The target was the archaeal Metallo-beta-lactamase domain-containing protein 1.

Target sequence: MIQLDILAVGNLERDEEGNILEANSTSVLIRTPDRLIVVDPSTDYMKPMVKSSFRQIGVFPKDVDTVILTHAHRDHVENLRFYKNAKVYIHSGASEEIPGATVIDEDEFRVCDGVTMVHTPGHCPEECSVFVEADRRYVIAGDTIPLEDNFRKNVPPAISSDRDLALQSIKRVRKYADVVIPGHGFPFMADR

Starting minibinder sequence: MPSKKSEKIPVPDEDGIKLYDAKILAMTDKNGKTTYQLFLFDDDGKPVEVPDDLKIDYEELKFD

Co-folded model of the target and the binder:
């Protein structure tokens, strides 16, 4: 059985002009029978929350064997060094290299049974979502869907390398997901 | 099925009792089993560690 736990609930604060004032990604733990996978480590600012979440769940960070990065932006990757024993995956196309990471160049890459990296570009070229077959179909969307409003109102991320491609990627998530975990917020049901 | 609750929680510390903003996530699976996660923030909105001895009666909370 696959279980998801939120390690950190992310946020995204903007000024009146749309400039980012503060951004810290949501961080997710995926527990399978034989794997411990973190999707997006988030920031050092969120580390106290991440530590408390691991304690509440009863999992040790040192036992995390895999980290999946939805993309290379700092607010999603900064706390990566916390996971010293993990194999790290990121999709090709990032402008900044992630040292030691395994670069995936496939539209869909099965990390393990029930856990797939899916290329969902538009926010940036390397953007991926993680599709998870648990009790429901979950999508950990990263900045494919930074906020619930991007999904509900069908609006691309404010910062997008290709806005039309971002909308196509949101559509791909909508076709699969029962539950969406946005890049910077709480999980929400895809249907109302 | 995710649901959430925001609450102010008194937490003892070295300087007395401080009120923290708590966000509580409840995840209910298809069999009706619910798990709870607690996230704490100080008055400035900064994430803080949850004390090991903090007790929450999650069943008494009403979720939206």
């Amino acid at each position: 059985m696959i279980q998801l736990d939120i390690l950190a609930v992310g946020n995204l604060e903007r000024d009146e002009e749309g400039n980012i004032l503060e951004a810290n990604s949501t961080s997710v733990l995926i527990r399978t029978p034989d794997r411990l996978i973190v999707v997006d480590p988030s920031t050092d600012y969120m580390k106290p929350m991440v530590k408390s979440s691991f304690r509440q769940i009863g999992v040790f960070p040192k036992d995390v064997d895999t980290v999946i990065l939805t993309h290379a932006h700092r607010d999603h990757v900064e706390n990566l060094r916390f996971y010293k024993n993990a194999k790290v995956y990121i999709h090709s196309g990032a402008s900044e290299e992630i040292p030691g990471a395994t670069v995936i160049d496939e539209d869909e890459f099965r990390v393990c049974d029930g856990v797939t990296m899916v290329h969902t570009p538009g926010h940036c070229p390397e953007e991926c979502s993680v599709f998870v077959e648990a009790d429901r179909r979950y999508v950990i969307a990263g900045d494919t869907i930074p906020l619930e409003d991007n999904f509900r109102k069908n609006v691309p991320p404010a910062i997008s390398s290709d806005r039309d491609l971002a909308l196509q990627s949101i559509k791909r998530v909508r076709k699969y997901a029962d539950v969406v975990i946005p890049g910077h917020g709480f999980p929400f049901m895809a249907d109302r | 099925m995710p649901s959430k609750k925001s609450e102010k929680i008194p937490v003892p510390d070295e300087d007395g009792i401080k009120l923290y903003d708590a966000k509580i996530l409840a995840m209910t699976d298809k069999n009706g089993k619910t798990t709870y996660q607690l996230f704490l923030f100080d008055d400035d909105g900064k994430p803080v560690e949850v004390p090991d001895d903090l007790k929450i009666d999650y069943e008494e909370l009403k979720f939206d």

However plausible they seem, the structures and binding effects described here were all computed rather than measured.

The first step, M27->L + L38->F, was predicted to be harmful to binding. On the binder's second strand, M27 had only grazed target Y138 and P187, and leucine merely brushed target L4. On the third strand, F38 preserved a backbone hydrogen bond to target Q56, while neighbouring binder Q37 shifted from target D5 and I6 toward I57. The starting design remained the current lead.

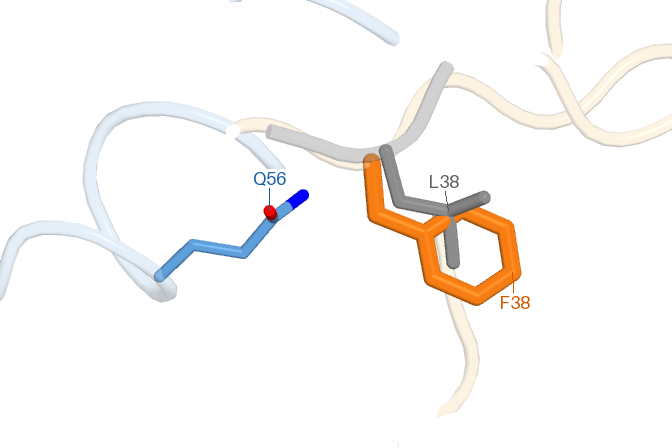
L38->F beside target Q56, with the old side chain gray, the new one orange and target residues blue. These views use one predicted model apiece and draw its polar contacts as dashes; the text follows the consensus of the predictions, so the two can differ.

D29->E was predicted to be harmless, though no improvement. The longer acid still rested against target D135, and binder K30 lost its hydrogen bond to the D135 backbone at no evident cost. The change was not kept.

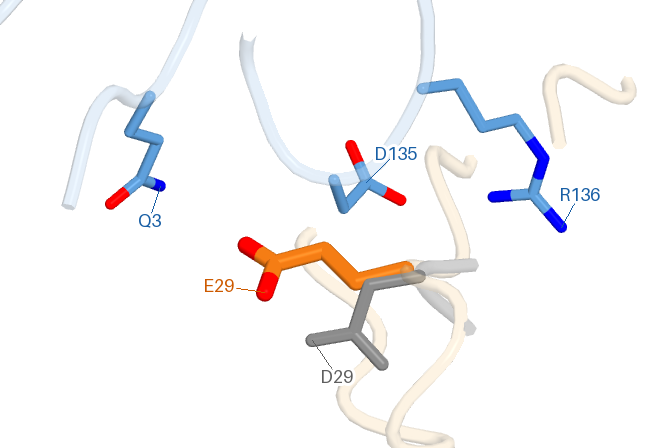
D29->E with target Q3, D135 and R136.

Combining K4->Q + D29->E also had a neutral predicted effect and was set aside. On the first strand, glutamine lay against target F186 as lysine had, suggesting that this contact needed no positive charge. E29 stayed on target D135, although binder K30 loosened its hold there.

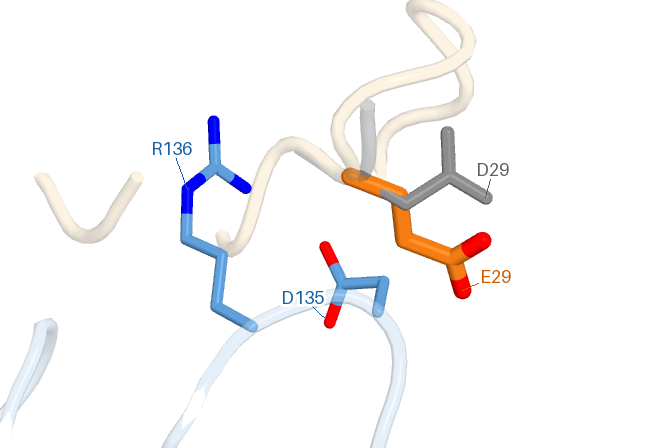
D29->E near target D135 and R136.

K23->M + E49->L was predicted to be harmful and was dropped. On the second strand, methionine maintained the contact with target F186. In the loop, leucine touched target P48 and M49 but could not reproduce glutamate's salt bridge to target R55. That loss may have mattered, although binder K4 and L25 also left F186.

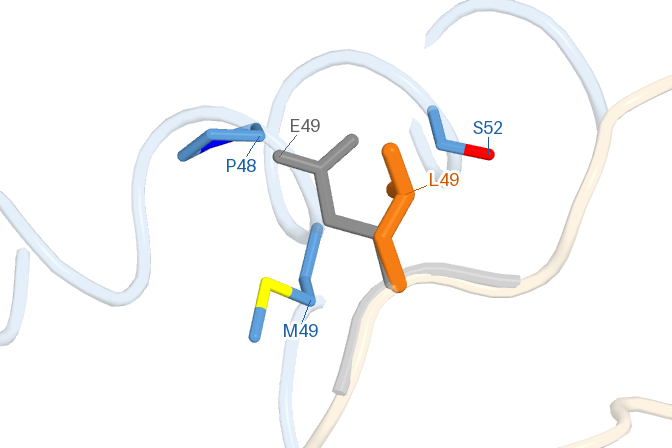
E49->L with target P48, M49 and S52, the old binder laid onto the new pose.

The single change L25->D was predicted to be severely harmful and was rejected. From the second strand, leucine had nestled against target I6, F186 and P187; with aspartate, no reliable binding arrangement emerged. Burying a charge against this nonpolar patch probably cost too much.

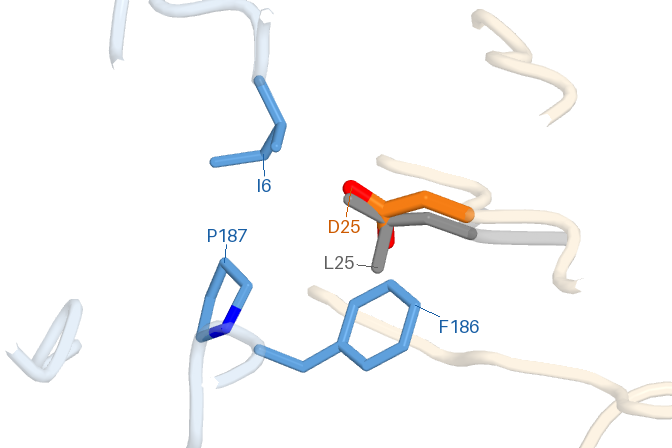
L25->D with target I6, F186 and P187.

M27->F, too, was predicted to be harmful. The ring reached target I6 and P187, but binder K30 lost its backbone hydrogen bond and packing with target D135. Filling this space may have disturbed the end of the strand, and methionine was retained.

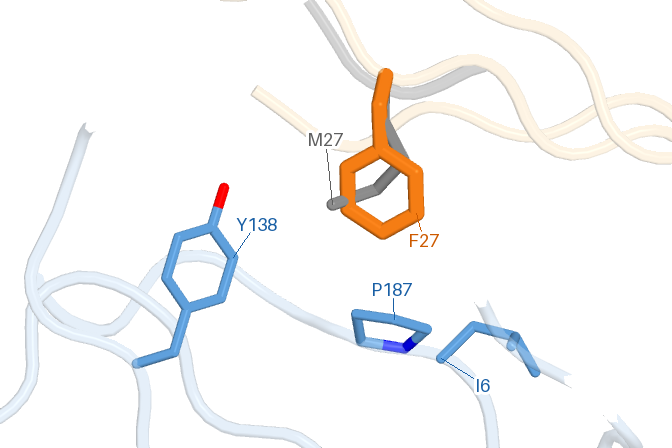
M27->F among target I6, Y138 and P187.

For K4->R + K30->E + L38->F + F39->L, the predicted effect was very harmful, and none was kept. No dependable pose was found, leaving the cause uncertain. Glutamate at binder position 30 might have repelled target D135, while leucine at 39 removed a ring that had spanned target I6, V9, M49 and F186.

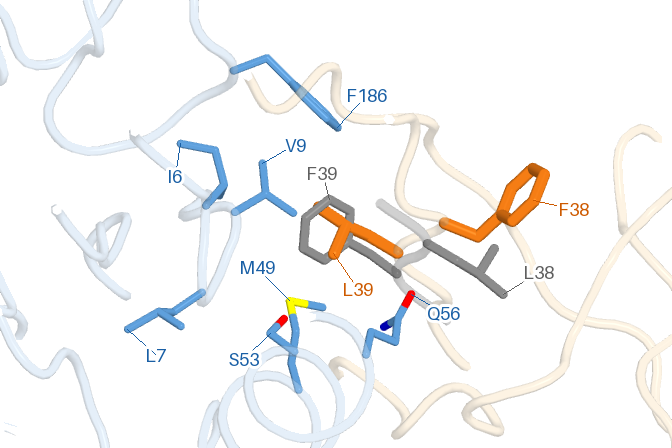
F39->L + L38->F near target I6, V9, M49, Q56 and F186, the variant laid onto the earlier design's pose.

Q37->H + K46->H was predicted to be harmless. Like glutamine, H37 contacted target D5 and I6 and hydrogen-bonded to the I6 backbone. In the loop, H46 stayed against target Y45 and added a hydrogen bond to it. With no net advantage, the current lead stood.

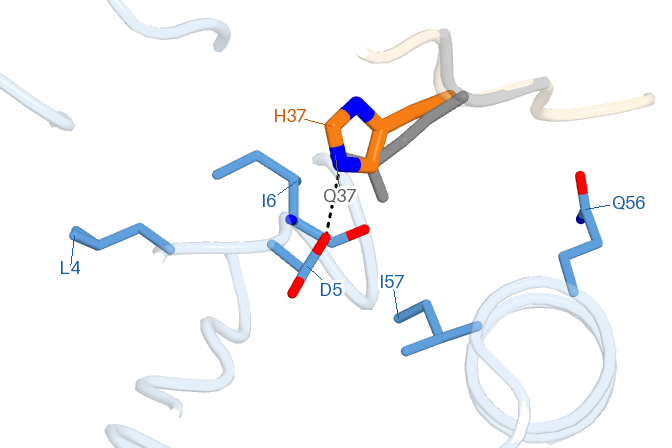
Q37->H with target D5, I6, Q56 and I57.

F39->Y was predicted to be helpful and gave a new current lead. The ring still lay on target V9 and M49, and although it no longer packed against I6 and F186, the residue now hydrogen-bonded to the I6 backbone. Binder Q37 gave up that role and bonded to target S53 and Q56 instead. The added hydroxyl probably suited a site where exposed backbone bordered nonpolar side chains.

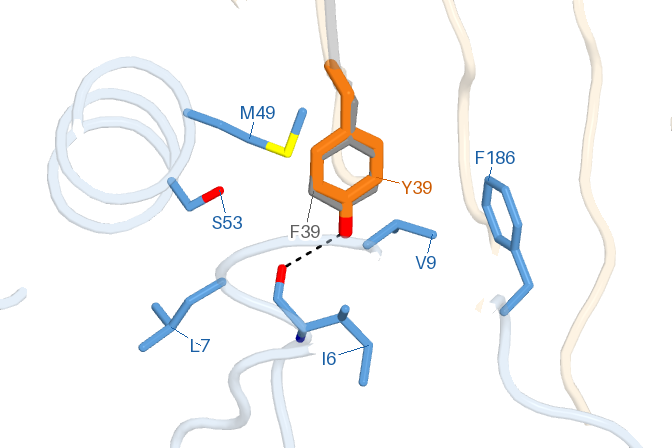
F39->Y with target I6, V9, M49, S53 and F186.

K4->H + D52->E was likewise predicted to be helpful, and both changes entered the current lead. Histidine took over lysine's contact with target F186. In the loop, binder D52 had formed a salt bridge with target R55, whereas E52 simply leaned against it. These contacts did not explain the gain, and neither change was tested alone.

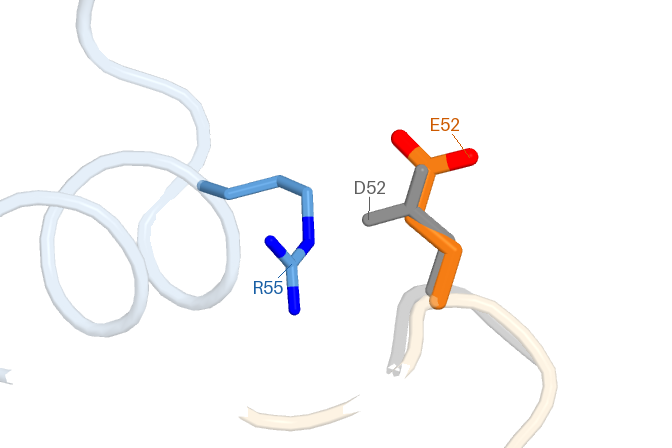
D52->E beside target R55.

Together, E7->V + Q37->M + I56->V + L61->Y were predicted to be helpful and were carried forward. Binder positions 7, 56 and 61 had no persistent target contact before or after. M37 lay against target S53 and Q56 without glutamine's hydrogen bonds, so those bonds appeared dispensable. The benefit could have come from methionine's flexible, nonpolar surface or from effects on the binder's own fold.

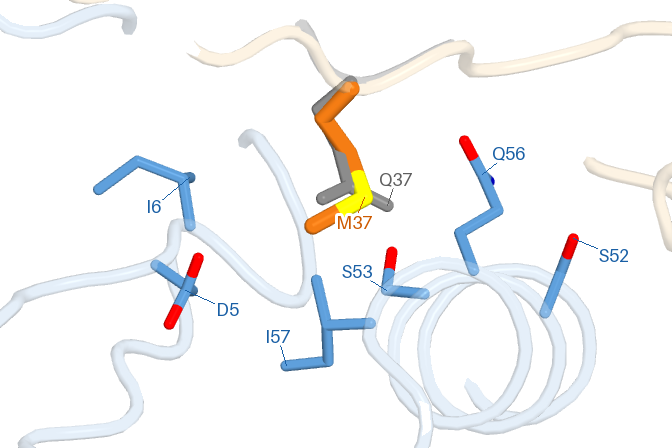
Q37->M with target I6, S52, S53, Q56 and I57.

The predicted effect of D15->E + D44->N was harmless but brought no gain, and the current lead was unchanged. Neither loop position engaged the target steadily in either form, which plausibly explained their tolerance.

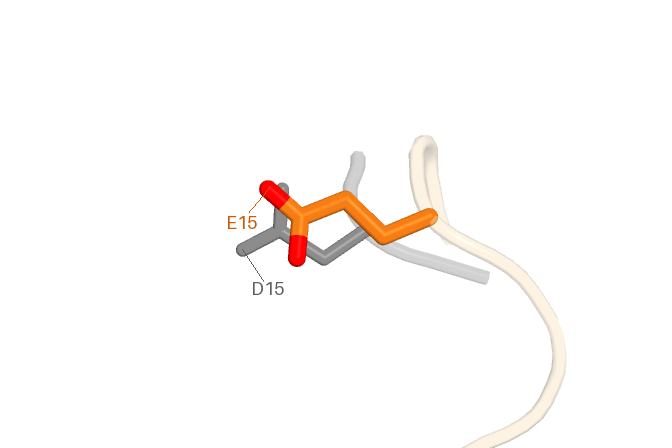
D15->E, with no target residue close enough to be drawn.

Y39->R + E52->R was predicted to be highly harmful and was discarded. The binder adopted a different pose, in which neither arginine held a lasting target contact. Binder position 39 lost its ring against target V9 and M49 and its bond to the I6 backbone, while position 52 now carried the same charge as its former partner, target R55. Either could have dislodged the binder.

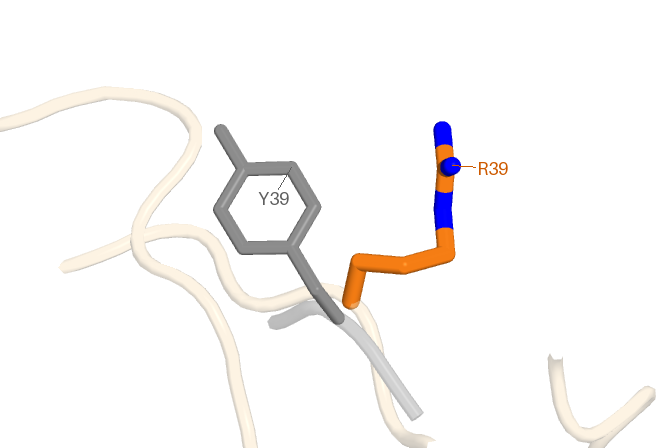
Y39->R with the old binder laid onto the new pose and no target residue near enough to be drawn.

A strongly harmful effect was also predicted for P2->H + L25->F + M37->Q + K46->R, so the current lead was retained. On the first strand, histidine kept proline's contacts with target V179 and M189 and hydrogen-bonded to Y138, but abandoned P187 and F188. F25 touched the same target residues as leucine, Q37 bonded to target S53 but left Q56, and R46 remained on target Y45. Crowding near P187 was conceivable, but the contacts identified no single cause.

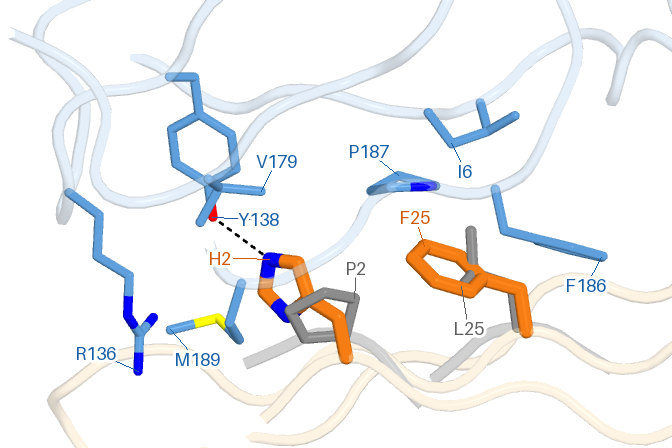
P2->H + L25->F with target I6, Y138, V179, F186, P187 and M189.

P2->S + V50->I was predicted to be harmless, and was not adopted. Serine lost proline's packing on target V179, F188 and M189, but stayed on P187 and hydrogen-bonded to its backbone, perhaps in compensation. In the loop, isoleucine preserved valine's contact with target S52 and its backbone hydrogen bonds to S52 and R55.

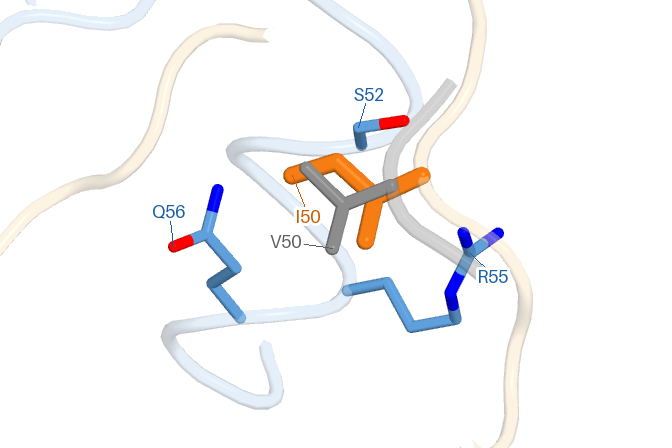
V50->I with target S52, R55 and Q56.

M27->Y + K46->V + E49->A + E52->R was predicted to be markedly harmful and was rejected. Y27 settled against target Y138 and V46 stayed on target Y45. Alanine, however, removed binder E49's salt bridges to target K51 and R55, and R52 placed a positive charge beside R55. Poorer charge pairing was a likely contributor, though binder D29 and K30 also lost contacts with target D135.

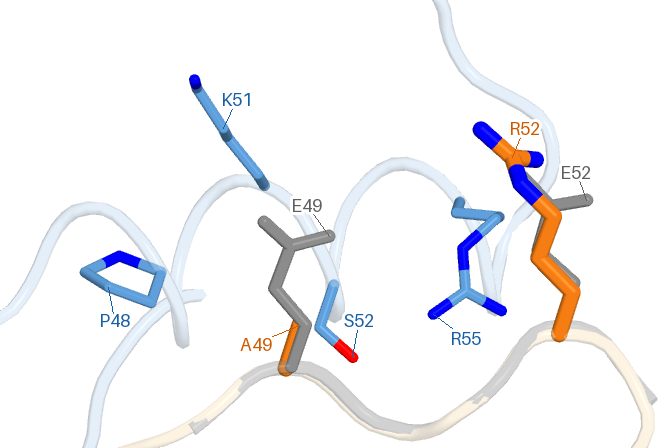
E49->A + E52->R with target P48, K51, S52 and R55.

The best design overall carried K4->H + E7->V + Q37->M + F39->Y + D52->E + I56->V + L61->Y. It was predicted to bind far better than the starting design, through a confidently modelled interface.

Final sequence: MPSHKSVKIPVPDEDGIKLYDAKILAMTDKNGKTTYMLYLFDDDGKPVEVPEDLKVDYEEYKFD

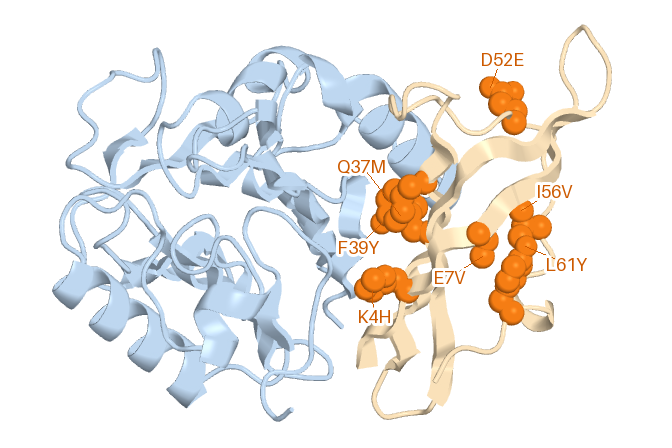
The whole final complex, with the target pale blue, the binder pale orange and side chains that differ from the start as orange spheres.

Taken together, the predictions favored a nonpolar centre supported by well-placed polar groups. The clearest preferences were leucine rather than aspartate at binder position 25, against target I6, F186 and P187, and tyrosine at 39, covering target V9 and M49 while bonding to the I6 backbone. Around these, the favored design placed P2 near target P187, H4 and K23 on F186, K30 beside D135, M37 against S53 and Q56, and P47 on Y45, M46 and M49. Binder positions 2, 4, 29, 37, 46 and 50 tolerated some substitution. Acids at binder positions 49 and 52 appeared to suit the target's basic K51 and R55, although that evidence came only from combined changes. The predictions argued against a negative charge at 25 and a phenylalanine ring at 27 and, less certainly, against losing the ring at 39, removing the acid at 49 or facing target R55 with another arginine.